How does a binder grip a surface that mixes many negative charges with oily patches? Burying a carboxylate costs it its water, so the binder must supply polar partners while fitting the nonpolar groups beside them. That is the problem posed by this largely helical site on EngB, a putative GTP-binding protein from Methanothrix.

Target sequence: MSKEVVLIGRSNVGKSTLFWELTGKKVPIGKRPGITQYPFKTKVGNVFYVDMPGYGFMFRTTKADQEKTKDLIVHYFEEHAREILLAVQVIDAASFLDIADRWEGRGEVPMEIELWEFLDDLGLDSVLAANKMDRIAKQDRDGALDLICERLGMLPPWTQWQDRVAPISAKRGQIEPLRAVISRKVAVA

Starting nanobody: QVQLVESGGGLVQPGGSLRLSCAASGFTVSTYSFAWFRQAPGKEREGVSWLLKNGGITTYVDSVKDRFTISRHNANNTVYLQMNMLKPEDTAIYYCAARERGFGFSDSDSYDYWGQGTQVTVSS

Folding the sequences together gives this model.
Amino acid sequence: MSKEVVLIGRSNVGKSTLFWELTGKKVPIGKRPGITQYPFKTKVGNVFYVDMPGYGFMFRTTKADQEKTKDLIVHYFEEHAREILLAVQVIDAASFLDIADRWEGRGEVPMEIELWEFLDDLGLDSVLAANKMDRIAKQDRDGALDLICERLGMLPPWTQWQDRVAPISAKRGQIEPLRAVISRKVAVA
Amino acid sequence: QVQLVESGGGLVQPGGSLRLSCAASGFTVSTYSFAWFRQAPGKEREGVSWLLKNGGITTYVDSVKDRFTISRHNANNTVYLQMNMLKPEDTAIYYCAARERGFGFSDSDSYDYWGQGTQVTVSS
């Protein structure tokens, strides 16, 4: 039975690069206003990899466009919940905390926190792909991951969550923690 | 009948503390996400703190971070807002709101249930 591994995340977190590393396929990129972005799907082995449209700081997007993208994402996950083997939420580990603080400075709940809660509410297996670890000094990486975990309701140390948190650097091809989570989910499917 | 009832407001000096309660009836607090909103005279209602249903995730606006704590007590079906180091700027009517699921926790129009509000006045 074919199952889906679905990638989701804010624009510019390296999700496209990660999709390439997992599948060998490039995600089509639309730049023109008014072009509806749709999930891009490709098969690798017995699993479909799905790249969802990015949310948040998209170039030349309005609040209405951001809500439309959010609605598309919500509907996809609700409609495909039985087919989704794993949801991969991609974040930029180097900027996540600053972005979350900026949203709270505006009196808003950070979108990454809402999405993490939403995936859990649907009962989906999910993993956080903490991307761009190469931008964090090695001695600071555990501390950064601990803080990210706390913001998402996971008590430190982050290392107790290795089935839920995968530190990676997609740009450098260093994605083995994520491949390990995906492989375990595929093996039991 | 579903109800949210706030209590614990009052007059307090700057630097003081108050604990607001939001007692729920007609549903179980563990199945809902909660928020505290506040509205000062002549100002728009603003979000203060959120307690998300799953994982117990909490978040706060910057102006109350490290001073306010939202919590849930399932045994008495109540959500709390502990407010410490209160400032005159915290003076407002505080409202408890609940919703079951979904996105849009910051949007006050997305909440299904609201309390009547409780007044907090911080005055020297």
């Amino acid at each position: 039975m074919s199952k889906e591994v679905v990638l989701i995340g804010r624009s510019n977190v390296g999700k496209s690069t990660l999709f390439w590393e997992l599948t060998g396929k490039k995600v089509p990129i639309g730049k023109r206003p008014g072009i509806t972005q749709y999930p891009f799907k490709t098969k690798v082995g017995n699993v479909f990899y799905v790249d969802m449209p990015g949310y948040g700081f998209m170039f030349r997007t309005t609040k209405a466009d951001q809500e439309k993208t959010k609605d598309l994402i919500v509907h996809y996950f609700e409609e495909h919940a039985r087919e989704i083997l794993l949801a991969v939420q991609v974040i930029d580990a180097a900027s996540f905390l600053d972005i979350a603080d900026r949203w709270e400075g505006r009196g808003e709940v950070p979108m990454e926190i809402e999405l993490w809660e939403f995936l859990d509410d649907l009962g989906l297996d999910s993993v956080l792909a903490a991307n761009k670890m190469d931008r964090i000094a090695k001695q600071d990486r555990d501390g950064a991951l601990d803080l990210i975990c706390e913001r998402l309701g996971m008590l430190p140390p982050w290392t107790q969550w290795q089935d839920r948190v995968a530190p990676i650097s997609a740009k450098r091809g260093q994605i083995e923690p994520l491949r390990a989570v995906i492989s375990r989910k595929v093996a039991v499917a | 009948q579903v109800q949210l009832v706030e209590s614990g407001g009052g007059l307090v000096q700057p630097g003081g503390s108050l604990r607001l309660s939001c007692a729920a009836s007609g549903f179980t607090v563990s199945t809902y996400s909660f928020a505290w909103f506040r509205q000062a005279p002549g100002k728009e209602r603003e979000g203060v703190s959120w307690l998300l249903k799953n994982g117990g995730i909490t978040t706060y606006v910057d102006s109350v971070k490290d001073r306010f704590t939202i919590s849930r007590h399932n045994a008495n079906n109540t959500v709390y807002l502990q407010m410490n180091m209160l400032k005159p700027e915290d003076t407002a009517i505080y409202y408890c709101a609940a919703r079951e699921r979904g996105f849009g926790f910051s949007d006050s129009d997305s909440y299904d249930y609201w309390g009547q509000g409780t007044q907090v006045t911080v005055s020297s």

Every structure here is computed, and every change in binding is a prediction rather than a measurement. Residues are numbered sequentially along each chain, not by an antibody scheme. Each mutant edits the nanobody and is compared with the reference, the best design so far, which stays in place unless a replacement is stated.

## Mutant 1: Lys53→Arg

Lys53, in the binder's CDR2 loop, forms a salt bridge with target Asp121 and a backbone hydrogen bond to target Glu117. Can arginine do the same job?

Prediction: The mutant underperforms badly in silico, and no reliable binding arrangement emerges. The charge is conserved, so the position may depend on lysine's slimmer shape.

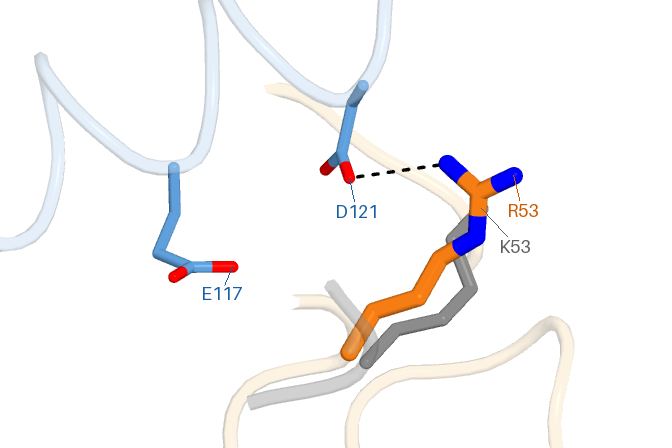
Lys53→Arg beside Glu117 and Asp121, with the old side chain gray, the new one orange and target residues blue. In every panel, a dashed line is a polar contact in that particular model; the description keeps to bonds found in a majority of the models.

## Mutant 2: Gly104→Pro

In CDR3, the backbone of Gly104 hydrogen-bonds to target Glu114. What happens when proline stiffens the loop here?

Prediction: The calculation disfavors it and leaves its placement uncertain. Proline lacks a backbone NH and restricts the chain's angles, either of which could disrupt that bond.

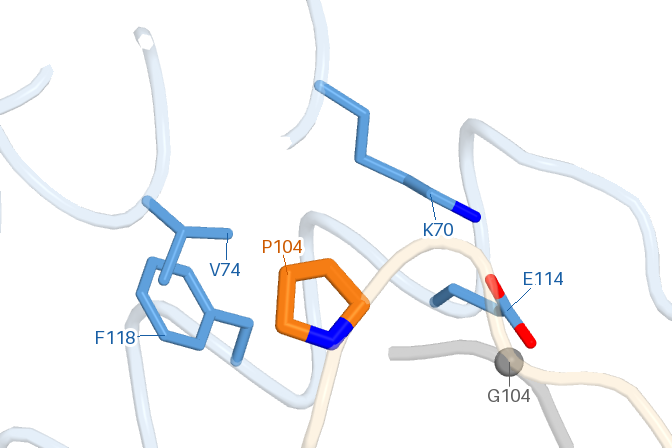
Gly104→Pro laid onto the reference pose, near target Lys70, Val74, Glu114 and Phe118.

## Mutant 3: Phe103→Val

Phe103 of CDR3 nestles among target Lys70, Val74, Glu114, Leu115 and Phe118. Will a smaller hydrophobic side chain serve?

Prediction: Valine is strongly disfavored, with no dependable model of the complex. It is probably too short to span the patch that the ring covers.

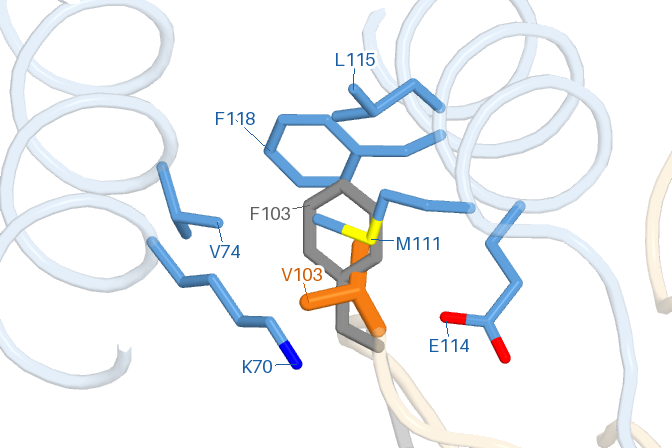
Phe103→Val among target Lys70, Val74, Met111, Glu114, Leu115 and Phe118.

## Mutant 4: Phe103→Ile

Isoleucine offers one more carbon than valine to the target patch around Val74 and Phe118. How does it compare with the reference's phenylalanine?

Prediction: It underperforms in silico, less severely than valine, and its docking is also uncertain. Together, the two mutants suggest that this patch wants bulk, perhaps specifically a flat ring.

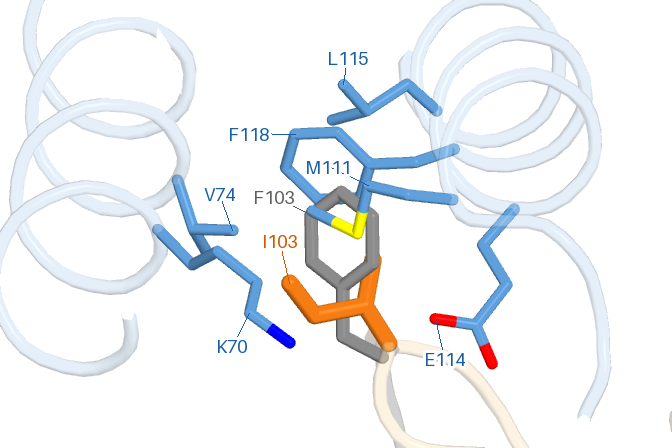
Phe103→Ile among target Lys70, Val74, Met111, Glu114, Leu115 and Phe118.

## Mutant 5: Ser33→Ala

Ser33, in CDR1, only grazes target Glu117. Does its hydroxyl matter?

Prediction: The alanine mutant is heavily disfavored and cannot be placed with confidence. So faint a contact does not explain this, though the hydroxyl might support the binder's own loops.

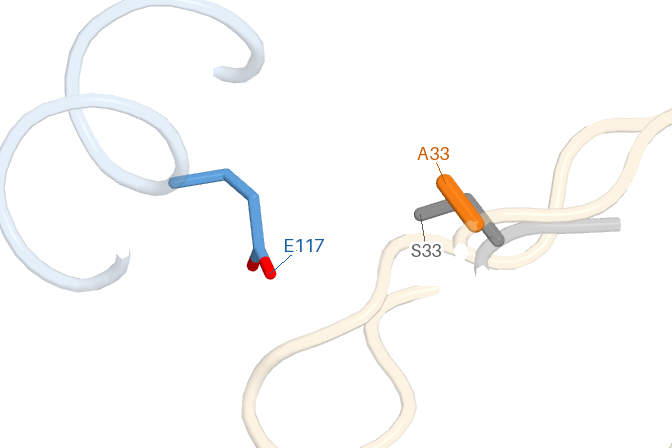
Ser33→Ala near target Glu117.

## Mutant 6: Ser106→Asn

Ser106 of CDR3 rests against target Glu108 and hydrogen-bonds to the backbone of target Val109. What does a larger, neutral amide do here?

Prediction: It outperforms the reference in silico and replaces it. Asn106 keeps both contacts and adds packing against Val109. Elsewhere, binder Gly102 gains a backbone-to-backbone hydrogen bond with target Phe118, while binder Phe103 loses touch with target Leu115. The benefit may come from both a fuller local fit and a resettling of the loop.

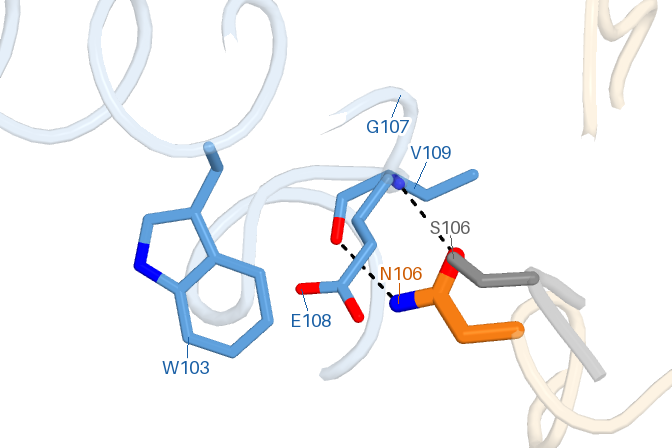
Ser106→Asn beside target Trp103, Gly107, Glu108 and Val109.

## Mutant 7: Phe105→Asn

In the new reference, Phe105 of CDR3 lies against target Val109, Glu114 and Glu117, and its backbone hydrogen-bonds to Glu114. Would a polar side chain suit these neighbors?

Prediction: The calculation disfavors asparagine by a wide margin and finds no convincing pose. The ring probably provides nonpolar cover for Val109 and the glutamates' carbon stems, which a small amide cannot.

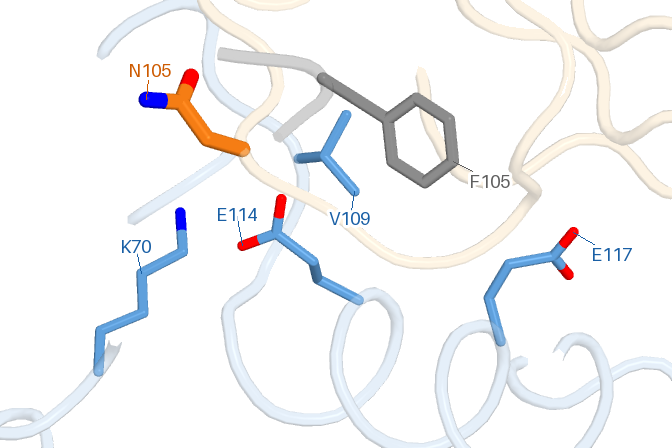
Phe105→Asn laid onto the reference pose, near target Val109, Glu114 and Glu117.

## Mutant 8: Leu52→Glu

Leu52, in CDR2, leans on target Glu117. How does a carboxylate fare in its place?

Prediction: This mutant falls far below the reference in silico, with no trustworthy pose. It likely trades nonpolar packing for repulsion between two acids.

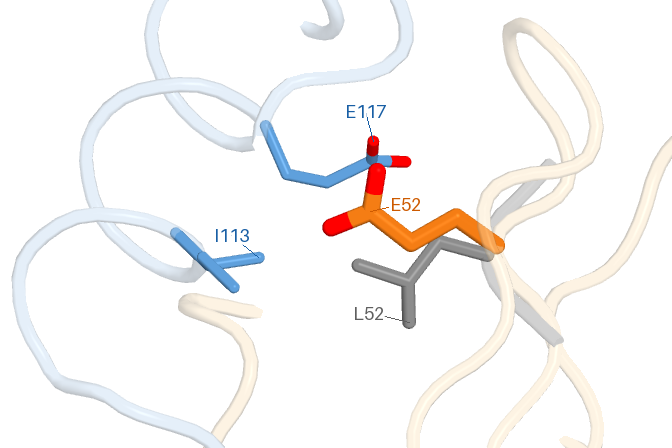
Leu52→Glu laid onto the reference pose, near target Ile113 and Glu117.

## Mutant 9: Gly55→Arg

Gly55 of CDR2 makes only glancing contact with target Gly153. What comes of adding a long, positive side chain?

Prediction: Arginine is strongly favored, and this mutant, which retains Asn106, becomes the reference. Arg55 forms a salt bridge with target Asp120, a gain that apparently outweighs its proximity to the like charge of target Arg164.

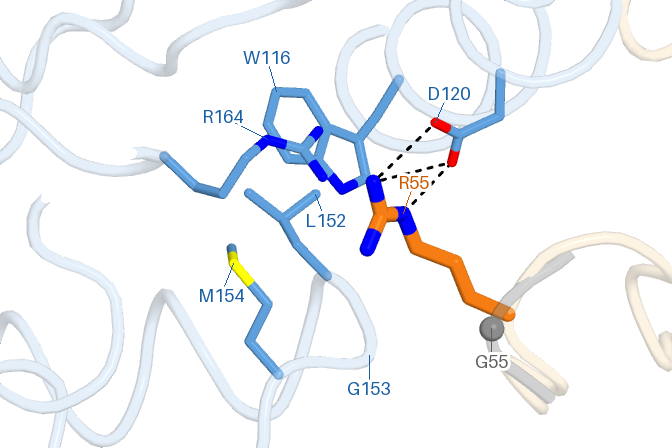
Gly55→Arg near target Trp116, Asp120, Gly153 and Arg164.

## Mutant 10: Gly102→Glu

Gly102, in CDR3, uses its backbone to hydrogen-bond with target Asp121 and the backbone of target Phe118. Is there room for glutamate?

Prediction: The mutant markedly underperforms in silico. Glu102 presses against target Glu117, Phe118 and Asp121, but both hydrogen bonds disappear and its charge sits near two acids. The added packing probably cannot repay those costs.

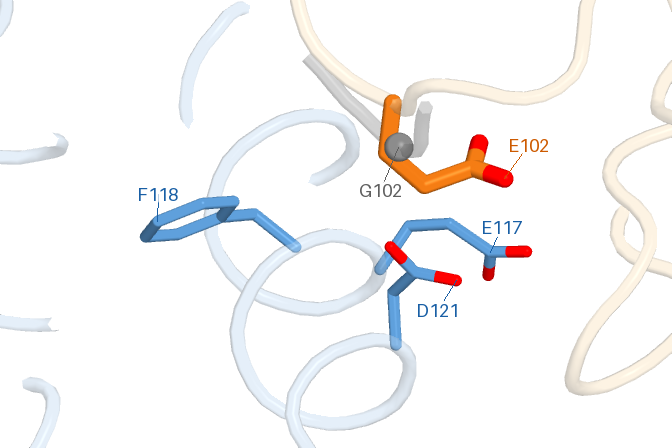
Gly102→Glu beside target Glu117, Phe118 and Asp121.

## Mutant 11: Phe105→Arg

Binder Phe105 touches target Glu114 and Glu117 as well as Val109. Could arginine pair with those acids?

Prediction: It is sharply disfavored, and the complex is not confidently modelled. As with asparagine, losing the nonpolar face seems to matter more than any polar opportunity.

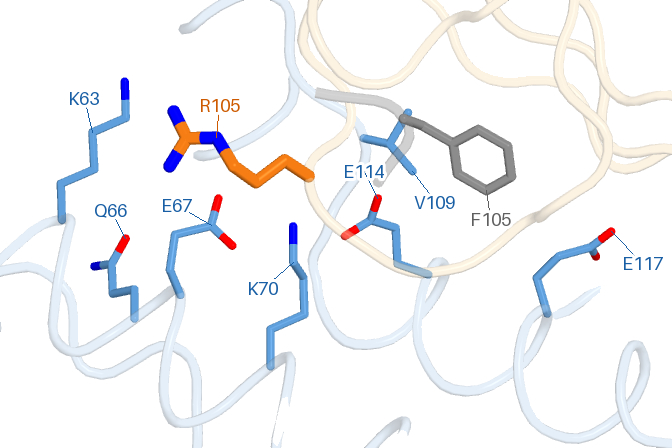
Phe105→Arg laid onto the reference pose, near target Lys70, Val109, Glu114 and Glu117.

## Mutant 12: Phe105→Leu

Leucine keeps the position hydrophobic but removes the ring that meets target Val109, Glu114 and Glu117. Is that enough?

Prediction: Leucine underperforms in silico, though less than the polar replacements. It preserves packing on Val109 and Glu114 and the backbone hydrogen bond, but no longer reaches Glu117. A like-charge approach between binder Lys65 and target Arg151 also disappears. Hydrophobicity seems to hold the pose, with the broader ring completing the fit.

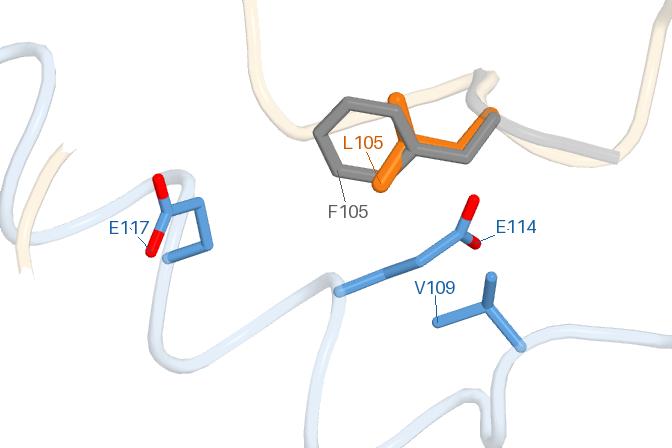
Phe105→Leu beside target Val109, Glu114 and Glu117.

## Mutant 13: Asn106→Lys

Binder Asn106 touches target Glu108 and Val109 and hydrogen-bonds to the latter's backbone. With an acid so close, how does lysine do?

Prediction: The calculation strongly disfavors it and settles on no credible pose. Serine and asparagine both make the bond to Val109, and lysine may be too long to do so.

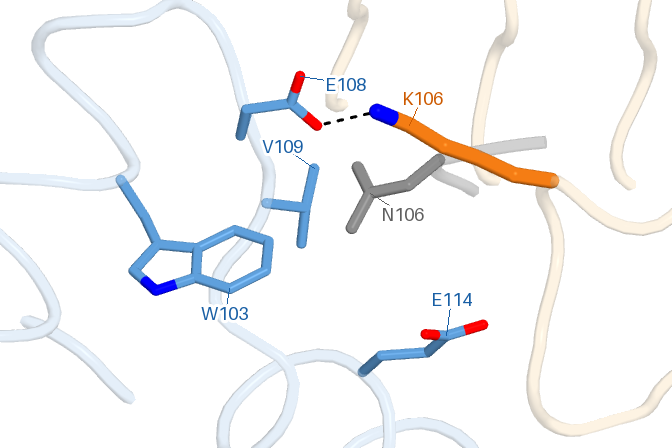
Asn106→Lys near target Trp103, Glu108, Val109 and Glu114.

## Mutant 14: Lys53→Tyr

Binder Lys53 still pairs with target Asp121, its backbone bonding to target Glu117. Can a ring bearing a hydroxyl substitute?

Prediction: Tyrosine underperforms severely in silico, leaving the binding arrangement unresolved. It cannot form the salt bridge and, like arginine, has a broad, flat group that may fit poorly.

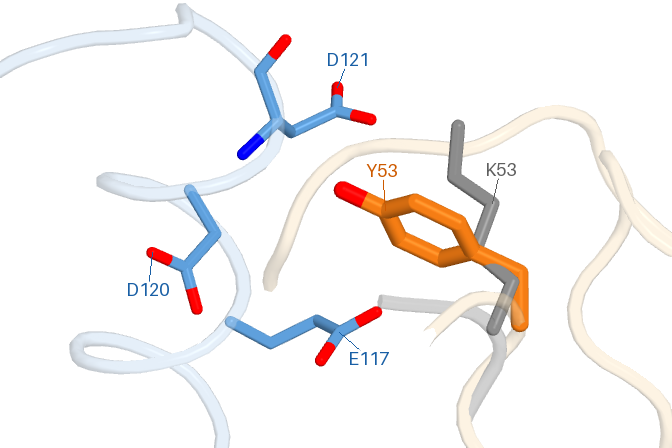
Lys53→Tyr laid onto the reference pose, near target Glu117, Asp120 and Asp121.

## Mutant 15: Glu100→Gly

Glu100, in CDR3, just brushes target Asp121. What does removing this acidic side chain change?

Prediction: The mutant is about level with the reference in silico, so Glu100 stays. Glycine is just as marginal to the interface, suggesting that this side chain contributes little either way.

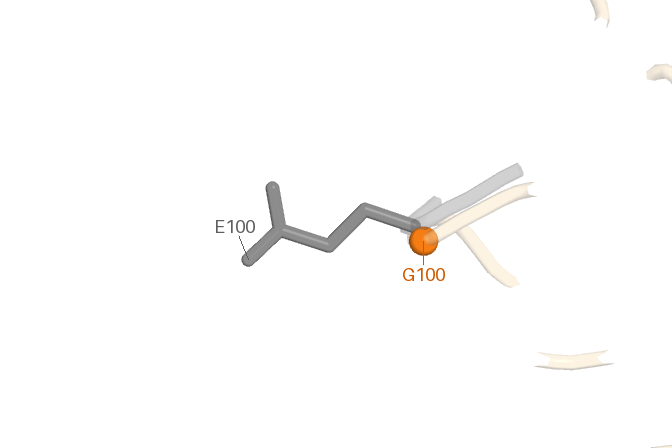
Glu100→Gly, with no target residue close enough to be drawn.

## Mutant 16: Asn54→Asp

Asn54 of CDR2 makes several hydrogen bonds with target Glu117, involving both backbone and side chain, and lies against Glu117 and Asp120. Can the similarly shaped aspartate stand in?

Prediction: Aspartate is deeply disfavored, and no reliable complex results. The likely cause is that a hydrogen-bond donor gives way to a negative charge between two acids.

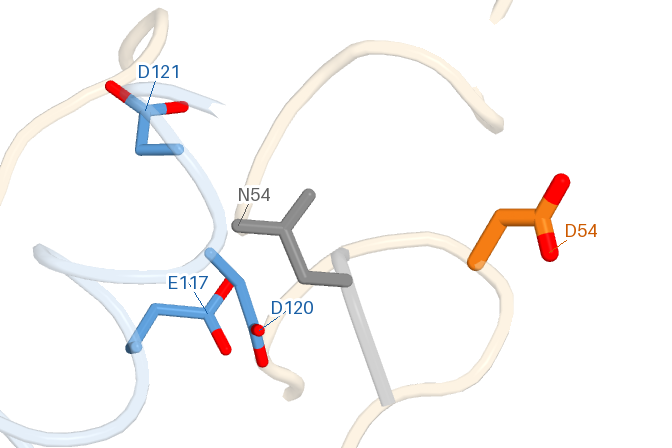
Asn54→Asp laid onto the reference pose, near target Glu117, Asp120 and Asp121.

## What this target wants from a binder

The best design overall carries Gly55→Arg + Ser106→Asn. It far outperforms the starting nanobody in silico, and its interface is modelled with confidence.

Final sequence: QVQLVESGGGLVQPGGSLRLSCAASGFTVSTYSFAWFRQAPGKEREGVSWLLKNRGITTYVDSVKDRFTISRHNANNTVYLQMNMLKPEDTAIYYCAARERGFGFNDSDSYDYWGQGTQVTVSS

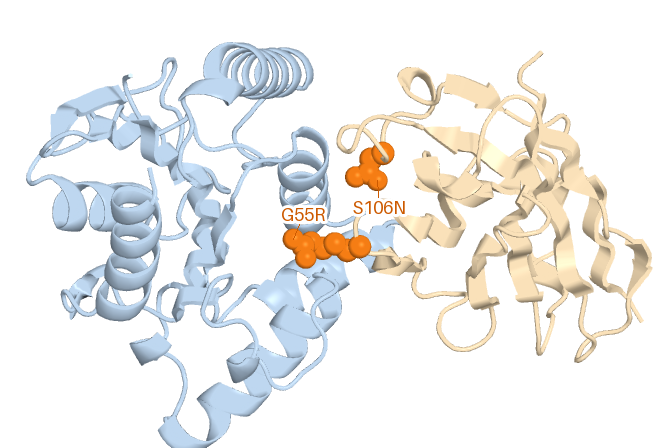
The final complex, with the target pale blue, the binder pale orange and the changed side chains, Arg55 and Asn106, as orange spheres.

The predictions favor an interface carried mainly by two loops. In CDR2, they favor nonpolar Leu52 and neutral, hydrogen-bonding Asn54 against target Glu117, with Lys53 and Arg55 pairing with target Asp121 and Asp120 respectively. In CDR3, they favor aromatic rings at binder positions 103 and 105, covering the target's Val74/Phe118 patch and Val109. Glycines at 102 and 104 supply backbone hydrogen bonds, and a compact amide at 106 meets the backbone of target Val109. Binder Ser33 is worth keeping, although its role is unclear.

The calculation disfavors acids at binder positions 52, 54 and 102, proline at 104, and smaller or polar replacements for the rings. Nor is positive charge a general remedy for this acidic surface: it is favored at 55, where it replaces a glycine and reaches a partner, but disfavored at 105 and 106, where it displaces residues that already fit.